Q: The target is a barstar (barnase inhibitor) domain-containing protein from Pseudomonadota, and the binder is an 89-residue minibinder. Both sequences come first.
Target: MREFIIDCSEFNDEADFWAAYLSTTQPEGAQLFGRNFDALWDALSAGGPGWPGECVLRFVNTDVLRRWQDGNFYRTLQKIALDSRTIAIHMD
Starting design: SEEEIAEEFSELAELAIRAAERQARLPEPELRRLYEEMRDGLIEARAAGGREEQRRAIEELYRRYGNPENPRARNHARNVLEVLLEVLS

Predicted complex (target, then binder):
């Protein structure tokens, strides 16, 4: 099983997160990917555009994400990770 | 050029069709139906006879599926359809 590791330690803003997701996973339909959590959820849970294939996703050094949207960015990613059924998602 | 636009639209529509086919396997019947309809509409749009016809077909899908009333599908479908409309613009 492929594992994608996305190191969050150097991200300056949310755009860096989305760019890192796309550059790391190089998914089918990246051009159609909306760069938001609704799009990420559809991709990971349902095979929508941005789907990385069968894999494991590991986000590391995620403390930086807690700074965005009063912590809502981190909590939303965490909920997606907890709810994901087909792609294992880890936040370290 | 018109050839470049037609090729790009066809390629992106193909990717959108493949994504909708995967999403049509969702266990929720409402989402399955939405993505089956989305898939079929995209196939029709790709087969339409020219850029104007393709744009009208995508605009109809946008009217139907870009609606925010379906929380799991609507923002995703809107994003896909907006990209396709941009290519045709």
């Amino acid at each position: 099983m492929r594992e994608f590791i996305i190191d969050c330690s150097e991200f300056n803003d949310e755009a860096d997160f989305w760019a890192a997701y796309l550059s790391t996973t190089q998914p089918e339909g990246a051009q159609l990917f909306g760069r938001n959590f609704d799009a990420l959820w559809d991709a990971l849970s349902a095979g929508g555009p941005g789907w990385p294939g069968e894999c494991v996703l590991r986000f590391v050094n995620t403390d930086v994400l807690r700074r965005w949207q009063d912590g809502n960015f981190y909590r939303t990613l965490q909920k997606i990770a907890l709810d994901s059924r087909t792609i294992a998602i880890h936040m370290d | 050029s018109e050839e470049e636009i037609a090729e790009e639209f066809s390629e992106l529509a193909e990717l959108a069709i493949r994504a909708a086919e995967r999403q049509a396997r969702l266990p929720e019947p409402e989402l399955r139906r939405l993505y089956e309809e989305m898939r079929d509409g995209l196939i029709e749009a790709r087969a339409a006879g020219g850029r104007e016809e393709q744009r009208r077909a995508i605009e109809e899908l946008y009217r139907r599926y870009g609606n925010p009333e379906n929380p799991r599908a609507r923002n995703h479908a809107r994003n896909v359809l907006e990209v396709l409309l941009e290519v045709l613009s």
Where does the binder sit?

A: On a surface made of helix and loop. The target's helices contribute Gln31, Leu32, Asp38, Ala39, Trp41, Asp42 and Ala46; its loops contribute Glu28, Gly29, Phe33, Gly34, Asn36, Gly47, Gly48, Pro49 and Trp51. That mixes acidic side chains, nonpolar ones and exposed backbone. The binder covers it with helices 1 and 4. On helix 1, Arg18 and Arg22 form salt bridges with target Glu28, while Leu12 and Leu15 lie against Gln31 and Glu28. On helix 4, Asn75 hydrogen-bonds to Asp38, and Val80 and Val83 cover Leu32. The structures here are models, and every effect on binding is likewise calculated; none has been measured.

Q: Start with Leu84Arg, near the end of binder helix 4. Is the predicted binding tighter, looser or the same?

A: Much looser, by prediction. Leu84 has no steady contact with the target, and Arg84 has no reliably modelled position, so the contacts don't explain the size of the loss. Putting a charge where a nonpolar side chain was may be part of the cost. The starting design remains the current lead.

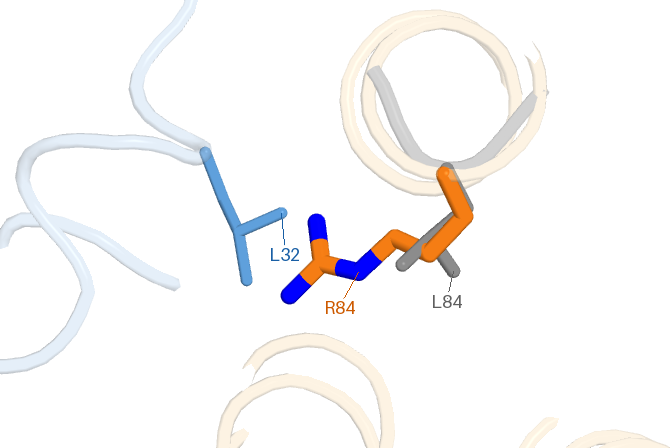
Leu84Arg laid onto the earlier design's pose, with the old side chain gray, the new one orange and target Leu32 blue. The close-ups each come from a single predicted structure, whose polar contacts are dashed; only those that persist from model to model count as bonds in the text.

Q: Does the His76Val variant lose or gain affinity relative to the current lead? His76 is on helix 4, against target Asp42 and Pro49.

A: Neither, according to the predictions: the two rank about level. Val76 still touches Asp42 but no longer reaches Pro49. Valine is smaller and cannot hydrogen-bond through its side chain, yet the exchange looks nearly neutral here. The lead keeps His76.

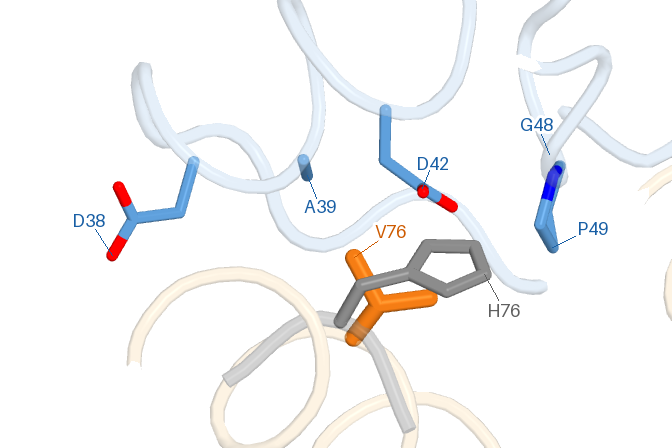
His76Val beside target residues Asp38, Ala39, Asp42, Gly48 and Pro49.

Q: What would you expect Arg22Phe to do to the strength of binding, if anything? Arg22 is on helix 1.

A: Probably weaken it greatly. Arg22 forms a salt bridge with target Glu28, hydrogen-bonds to the backbone of Gly47 and lies against Gly47 and Trp51. Phe22 cannot be placed with confidence. Phenylalanine is bulky and aromatic but has no charge to offer Glu28, which likely accounts for much of the loss. Arg22 stays.

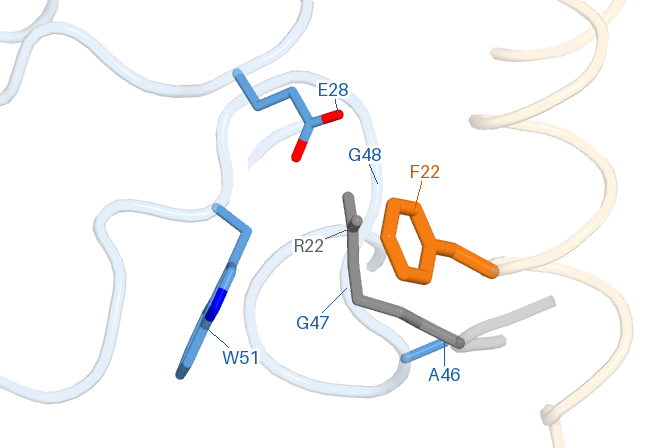
Arg22Phe with target residues Glu28, Ala46, Gly47, Gly48 and Trp51.

Q: Give a verdict on Leu12Lys, on helix 1 where Leu12 covers target Gln31: tighter, looser or the same?

A: Looser, the model predicts. Lys12 still covers Gln31 and adds Leu32, and neighboring Leu15 picks up Gln31 too, so contact is not what is missing. A likelier cost is placing a charged side chain against nonpolar Leu32. The current lead is still the starting design.

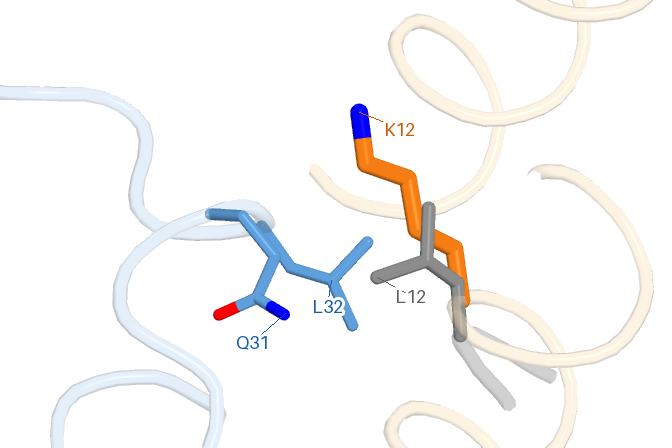
Leu12Lys next to target Gln31 and Leu32.

Q: Does the Asn79Gln variant gain or lose affinity? Asn79 is on helix 4, resting on target Gly34.

A: It gains affinity, by prediction. Gln79 makes only light contact, spread over Gly34, Asn36 and Ala39. Glutamine keeps the same neutral, polar group on a longer side chain, which may suit this stretch, though such faint contacts don't really explain the gain. Asn79Gln is carried forward, and this variant becomes the current lead.

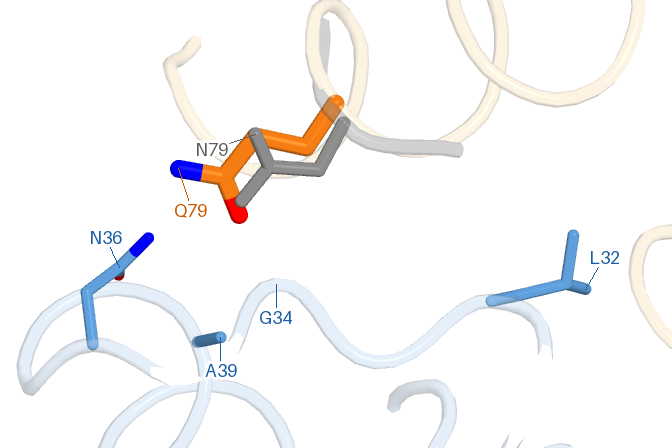
Asn79Gln with target residues Leu32, Gly34, Asn36 and Ala39.

Q: Now three substitutions at once: Leu12Asn + Leu26Lys + Asn75Gln. What should they do to binding strength?

A: Probably weaken it severely. In the current lead, Leu12 covers target Gln31 and Leu32; Asn12 keeps only Leu32. Lys26, in the loop after helix 1, still rests on Ala46 as Leu26 did, and Gln75 keeps the hydrogen bond and contact with Asp38. Elsewhere, Val80 lets go of Leu32. Trading leucines for polar or charged side chains plausibly hurts, but the predictions can't divide the blame among the three. None is kept.

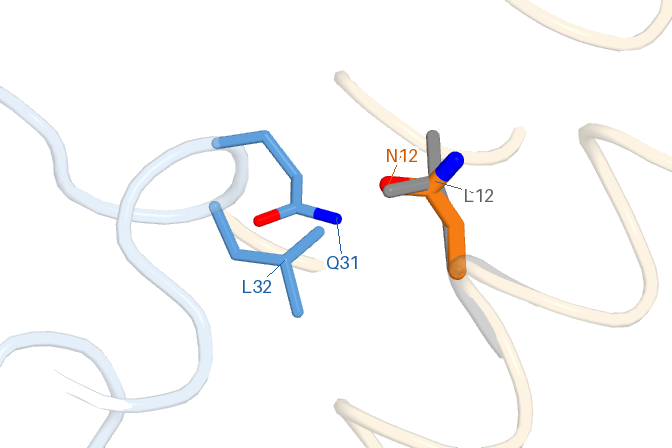
The Leu12Asn substitution from the triple variant, with target Gln31 and Leu32.

Q: Back to position 79, with Gln79Lys. Tighter, looser or the same?

A: Looser, as predicted. Lys79 settles more firmly on target Gly34 than Gln79 does, while nearby Asn75 loses its packing against Asp38. The added positive charge has no acidic partner among its own contacts, a likely reason for the drop. Gln79 stays in the lead.

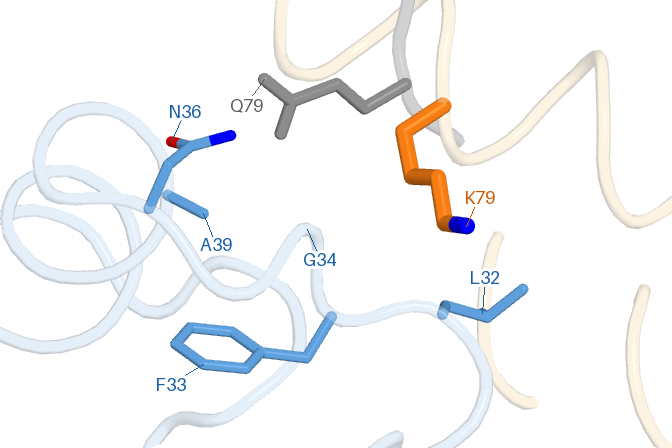
Gln79Lys with target residues Leu32, Phe33, Gly34, Asn36 and Ala39.

Q: Does Leu12Ile gain or lose affinity relative to the current lead? This one keeps position 12 nonpolar.

A: It loses affinity, in the model's estimate. Ile12 covers target Leu32 but drops Gln31, which Leu15 partly takes over, and Asn75 loses its packing on Asp38. Isoleucine is as nonpolar as leucine but differently shaped, so shape seems to matter here as well as polarity. Leu12 remains.

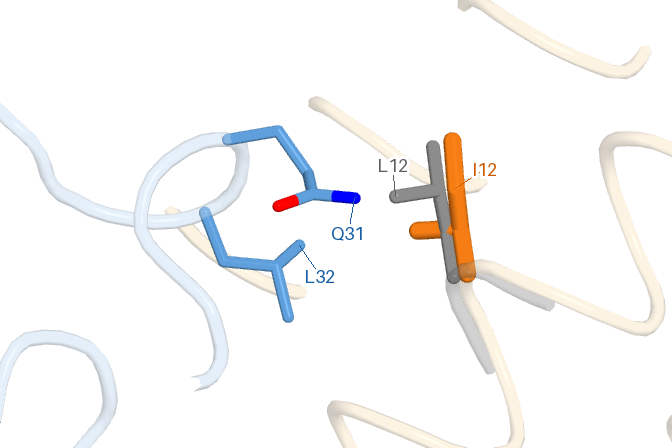
Leu12Ile beside target Gln31 and Leu32.

Q: What would you expect from Ala16Ile + Ala19Ile + Glu30Asp? The first two are on helix 1; Glu30 is on helix 2, without steady target contact.

A: Probably a large weakening. Ile16 covers target Leu32, which Ala16 only grazes, and Ile19 adds Glu28 to the Gly48 and Pro49 contacts of Ala19. Asp30 stays clear of the target. Meanwhile Leu12 loses Gln31, Arg18 loses its packing on Glu28, and Gln23 loses a hydrogen bond to Asp42. The larger side chains may crowd helix 1 out of its best fit, but the three changes aren't separated. The lead is unchanged.

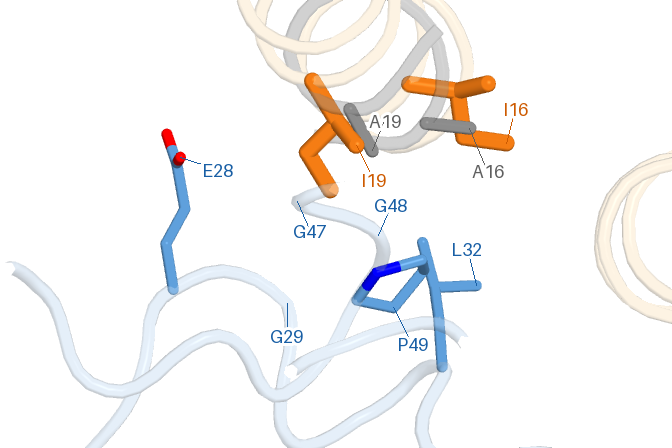
Ala16Ile and Ala19Ile with target residues Glu28, Gly29, Leu32, Gly47, Gly48 and Pro49.

Q: Give a verdict on Ala19Ser + Asn75Lys + Val80Ile, one substitution on helix 1 and two on helix 4.

A: Much looser, by prediction. In the lead, Ala19 sits on target Gly48 and Pro49, Asn75 hydrogen-bonds to Asp38, and Val80 covers Leu32 and Pro49. None of the three replacements has a trustworthy modelled position, so there are no new contacts to reason from, and no single change can be blamed. All three are dropped.

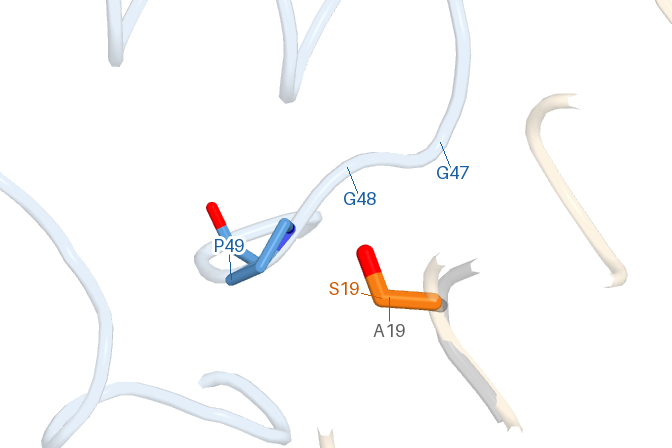
Ala19Ser laid onto the earlier design's pose, near target Gly47, Gly48 and Pro49.

Q: Next, three on helix 4: Asn75Ser + His76Val + Val83Thr. Does this variant gain or lose affinity?

A: It gains affinity, according to the predictions. Ser75 gives up the hydrogen bond to target Asp38 and only brushes it. Val76 loses His76's hydrogen bond to Asp42 and its contact with Pro49, but covers both Asp38 and Asp42. Thr83 stays on Leu32, and Val80 leaves Pro49. Fewer polar contacts with a better ranking is not something the contacts explain. His76Val alone looked neutral in the starting design, but that doesn't show which change helps here. All three are carried forward in the new current lead.

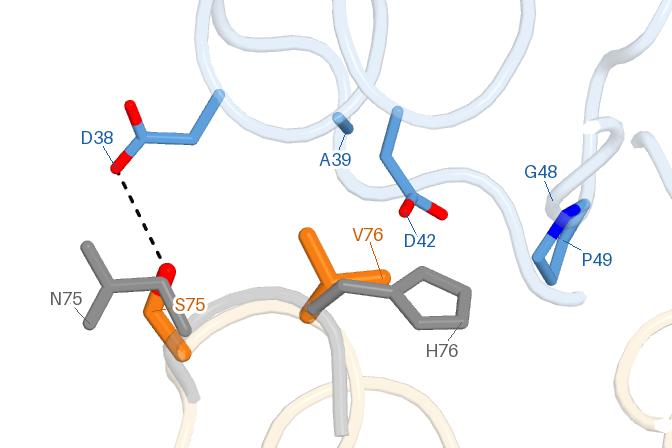
Asn75Ser and His76Val with target residues Asp38, Ala39, Asp42, Gly48 and Pro49.

Q: Arg22Lys keeps the positive charge on helix 1. What should it do to the strength of binding?

A: Probably weaken it greatly. Lys22 keeps the salt bridge with target Glu28 and the contact with Gly47, but loses the hydrogen bond to Gly47's backbone and the packing on Trp51. Arg18 also loses its salt bridge with Glu28, and Leu15 its contact there. New contacts appear: Gln23 hydrogen-bonds to Gly47's backbone, Leu26 reaches Asp42, and binder Tyr35 hydrogen-bonds to Asp42. They don't appear to compensate. Charge alone seems insufficient at position 22, and arginine stays.

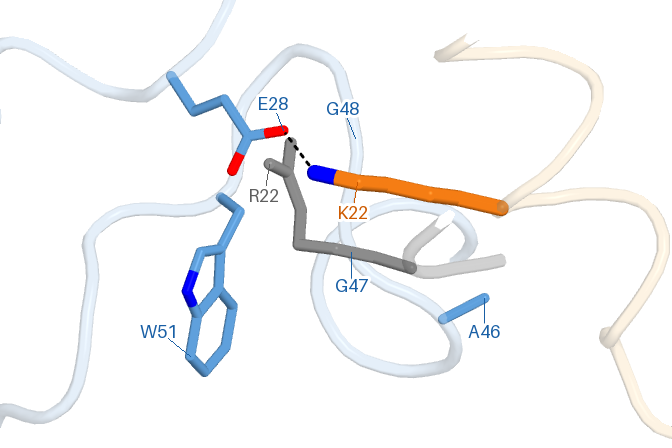
Arg22Lys with target residues Glu28, Ala46, Gly47, Gly48 and Trp51.

Q: And Arg22Leu: tighter, looser or the same?

A: Much looser, the model predicts. Leu22 has no dependable position, and a nonpolar side chain can replace neither the salt bridge with target Glu28 nor the hydrogen bond to Gly47's backbone. That loss of polar pairing is the likely cause. The lead still has Arg22.

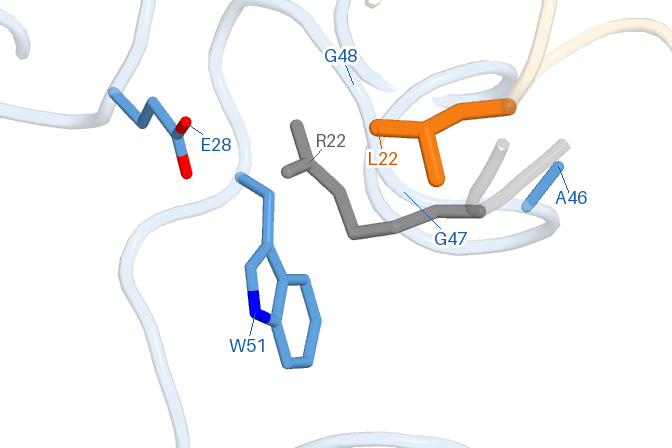
Arg22Leu beside target residues Glu28, Ala46, Gly47, Gly48 and Trp51.

Q: Does Leu15Ile + Arg22Asn + Leu26Tyr lose or gain affinity relative to the current lead?

A: It loses a great deal, by prediction. Ile15 moves from target Glu28 and Gly29 to Leu32. Asn22 keeps the hydrogen bond to Gly47's backbone but has no charge for Glu28 and no longer reaches Trp51. Tyr26 stays on Ala46, as Leu26 was. Arg18 and Gln23 each lose some packing. Losing the charge at 22 probably contributes, though the three changes can't be told apart. None is adopted.

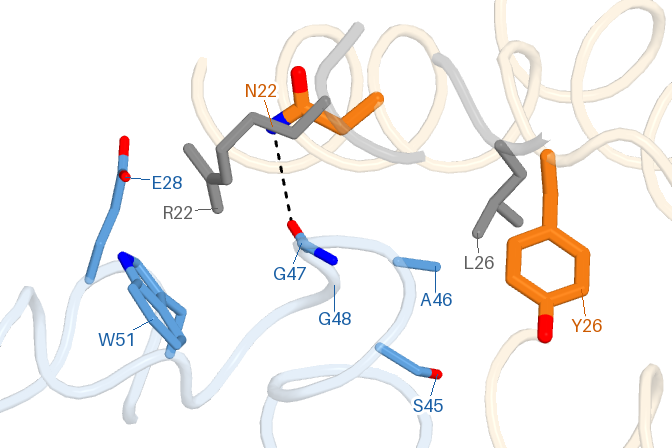
Arg22Asn and Leu26Tyr with target residues Glu28, Ser45, Ala46, Gly47, Gly48 and Trp51.

Q: What would you expect Glu11Arg to do, if anything? Glu11 is on helix 1 and has no steady target contact.

A: Probably strengthen binding. Arg11 hydrogen-bonds to target Gln31, and nearby Glu8 gains a hydrogen bond to the same residue. Arg18 loses some packing on Glu28. A long, polar side chain that can reach Gln31 is a reasonable explanation for the gain. Glu11Arg is carried forward, giving a new current lead.

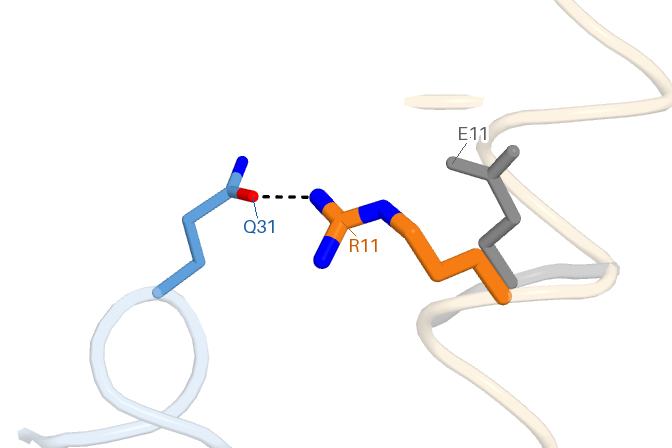
Glu11Arg reaching toward target Gln31.

Q: Give a verdict on Arg18Met, at the helix 1 position that pairs with target Glu28.

A: Much looser, as predicted. Met18 merely skims Glu28, and the salt bridge is gone. Around it, Leu15 loses Glu28, Arg22 loses Trp51, and Gln23 loses a backbone-to-backbone hydrogen bond with Ala46. Methionine is long but uncharged, so the missing charge is the likely root of the loss. Arg18 stays.

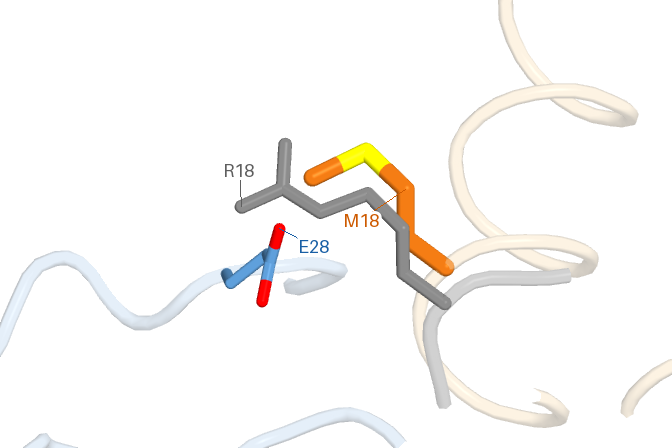
Arg18Met beside target Glu28.

Q: Does Gln23Asn, also on helix 1, gain or lose affinity?

A: It loses affinity, in the model's estimate. Asn23 keeps the hydrogen bond to target Asp42 and gains one to Gly48's backbone, but loses the backbone-to-backbone hydrogen bond with Ala46 and the packing on Ala46 and Gly48. The shorter side chain probably covers less of this surface. Gln23 is retained.

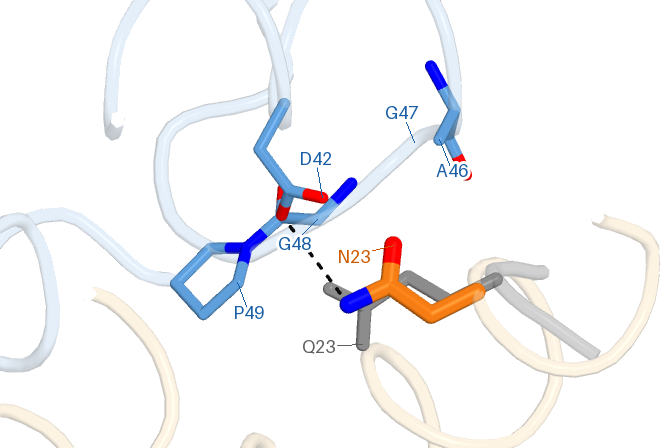
Gln23Asn with target residues Asp42, Ala46, Gly47, Gly48 and Pro49.

Q: Which design is best overall, then?

A: The Glu11Arg variant, which also carries Asn75Ser, His76Val, Asn79Gln and Val83Thr. It is predicted to bind far better than the starting design, and its modelled interface is confident.
Final design: SEEEIAEEFSRLAELAIRAAERQARLPEPELRRLYEEMRDGLIEARAAGGREEQRRAIEELYRRYGNPENPRARSVARQVLETLLEVLS

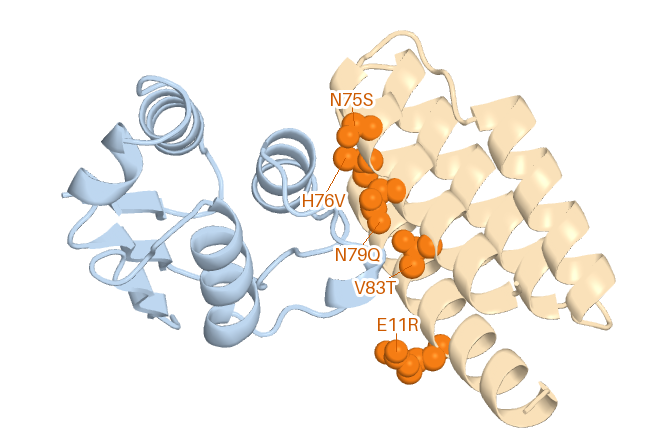
The whole final complex, target pale blue and binder pale orange, with the side chains that differ from the start shown as orange spheres.

Q: What does this target want from a binder?

A: The predictions favor a positively charged anchor on helix 1. Arginine at 18 and 22 pairs with target Glu28, and Arg22 also reaches Gly47's backbone and Trp51. Avoid uncharged side chains at either position; at 22, even lysine falls well short.

Next to that anchor, position 12 favors leucine over lysine or isoleucine, and asparagine did poorly in a combined variant. Gln23 should keep its length to cover Ala46 and Gly48. Arginine at 11 is favored for reaching Gln31. Small Ala19 fits against Gly48 and Pro49; larger or more polar replacements appeared only in losing combinations, so that advice is tentative.

On helix 4, position 79 favors neutral glutamine over asparagine or lysine. Ser75, Val76 and Thr83 work as a set beside Asp38, Asp42 and Leu32, but their separate contributions are unknown. Leu84 is best left nonpolar rather than changed to arginine, even without steady target contact. Above all, a new contact is no guarantee of tighter predicted binding: several losing variants gained some, and two improvements came with lighter or fewer ones.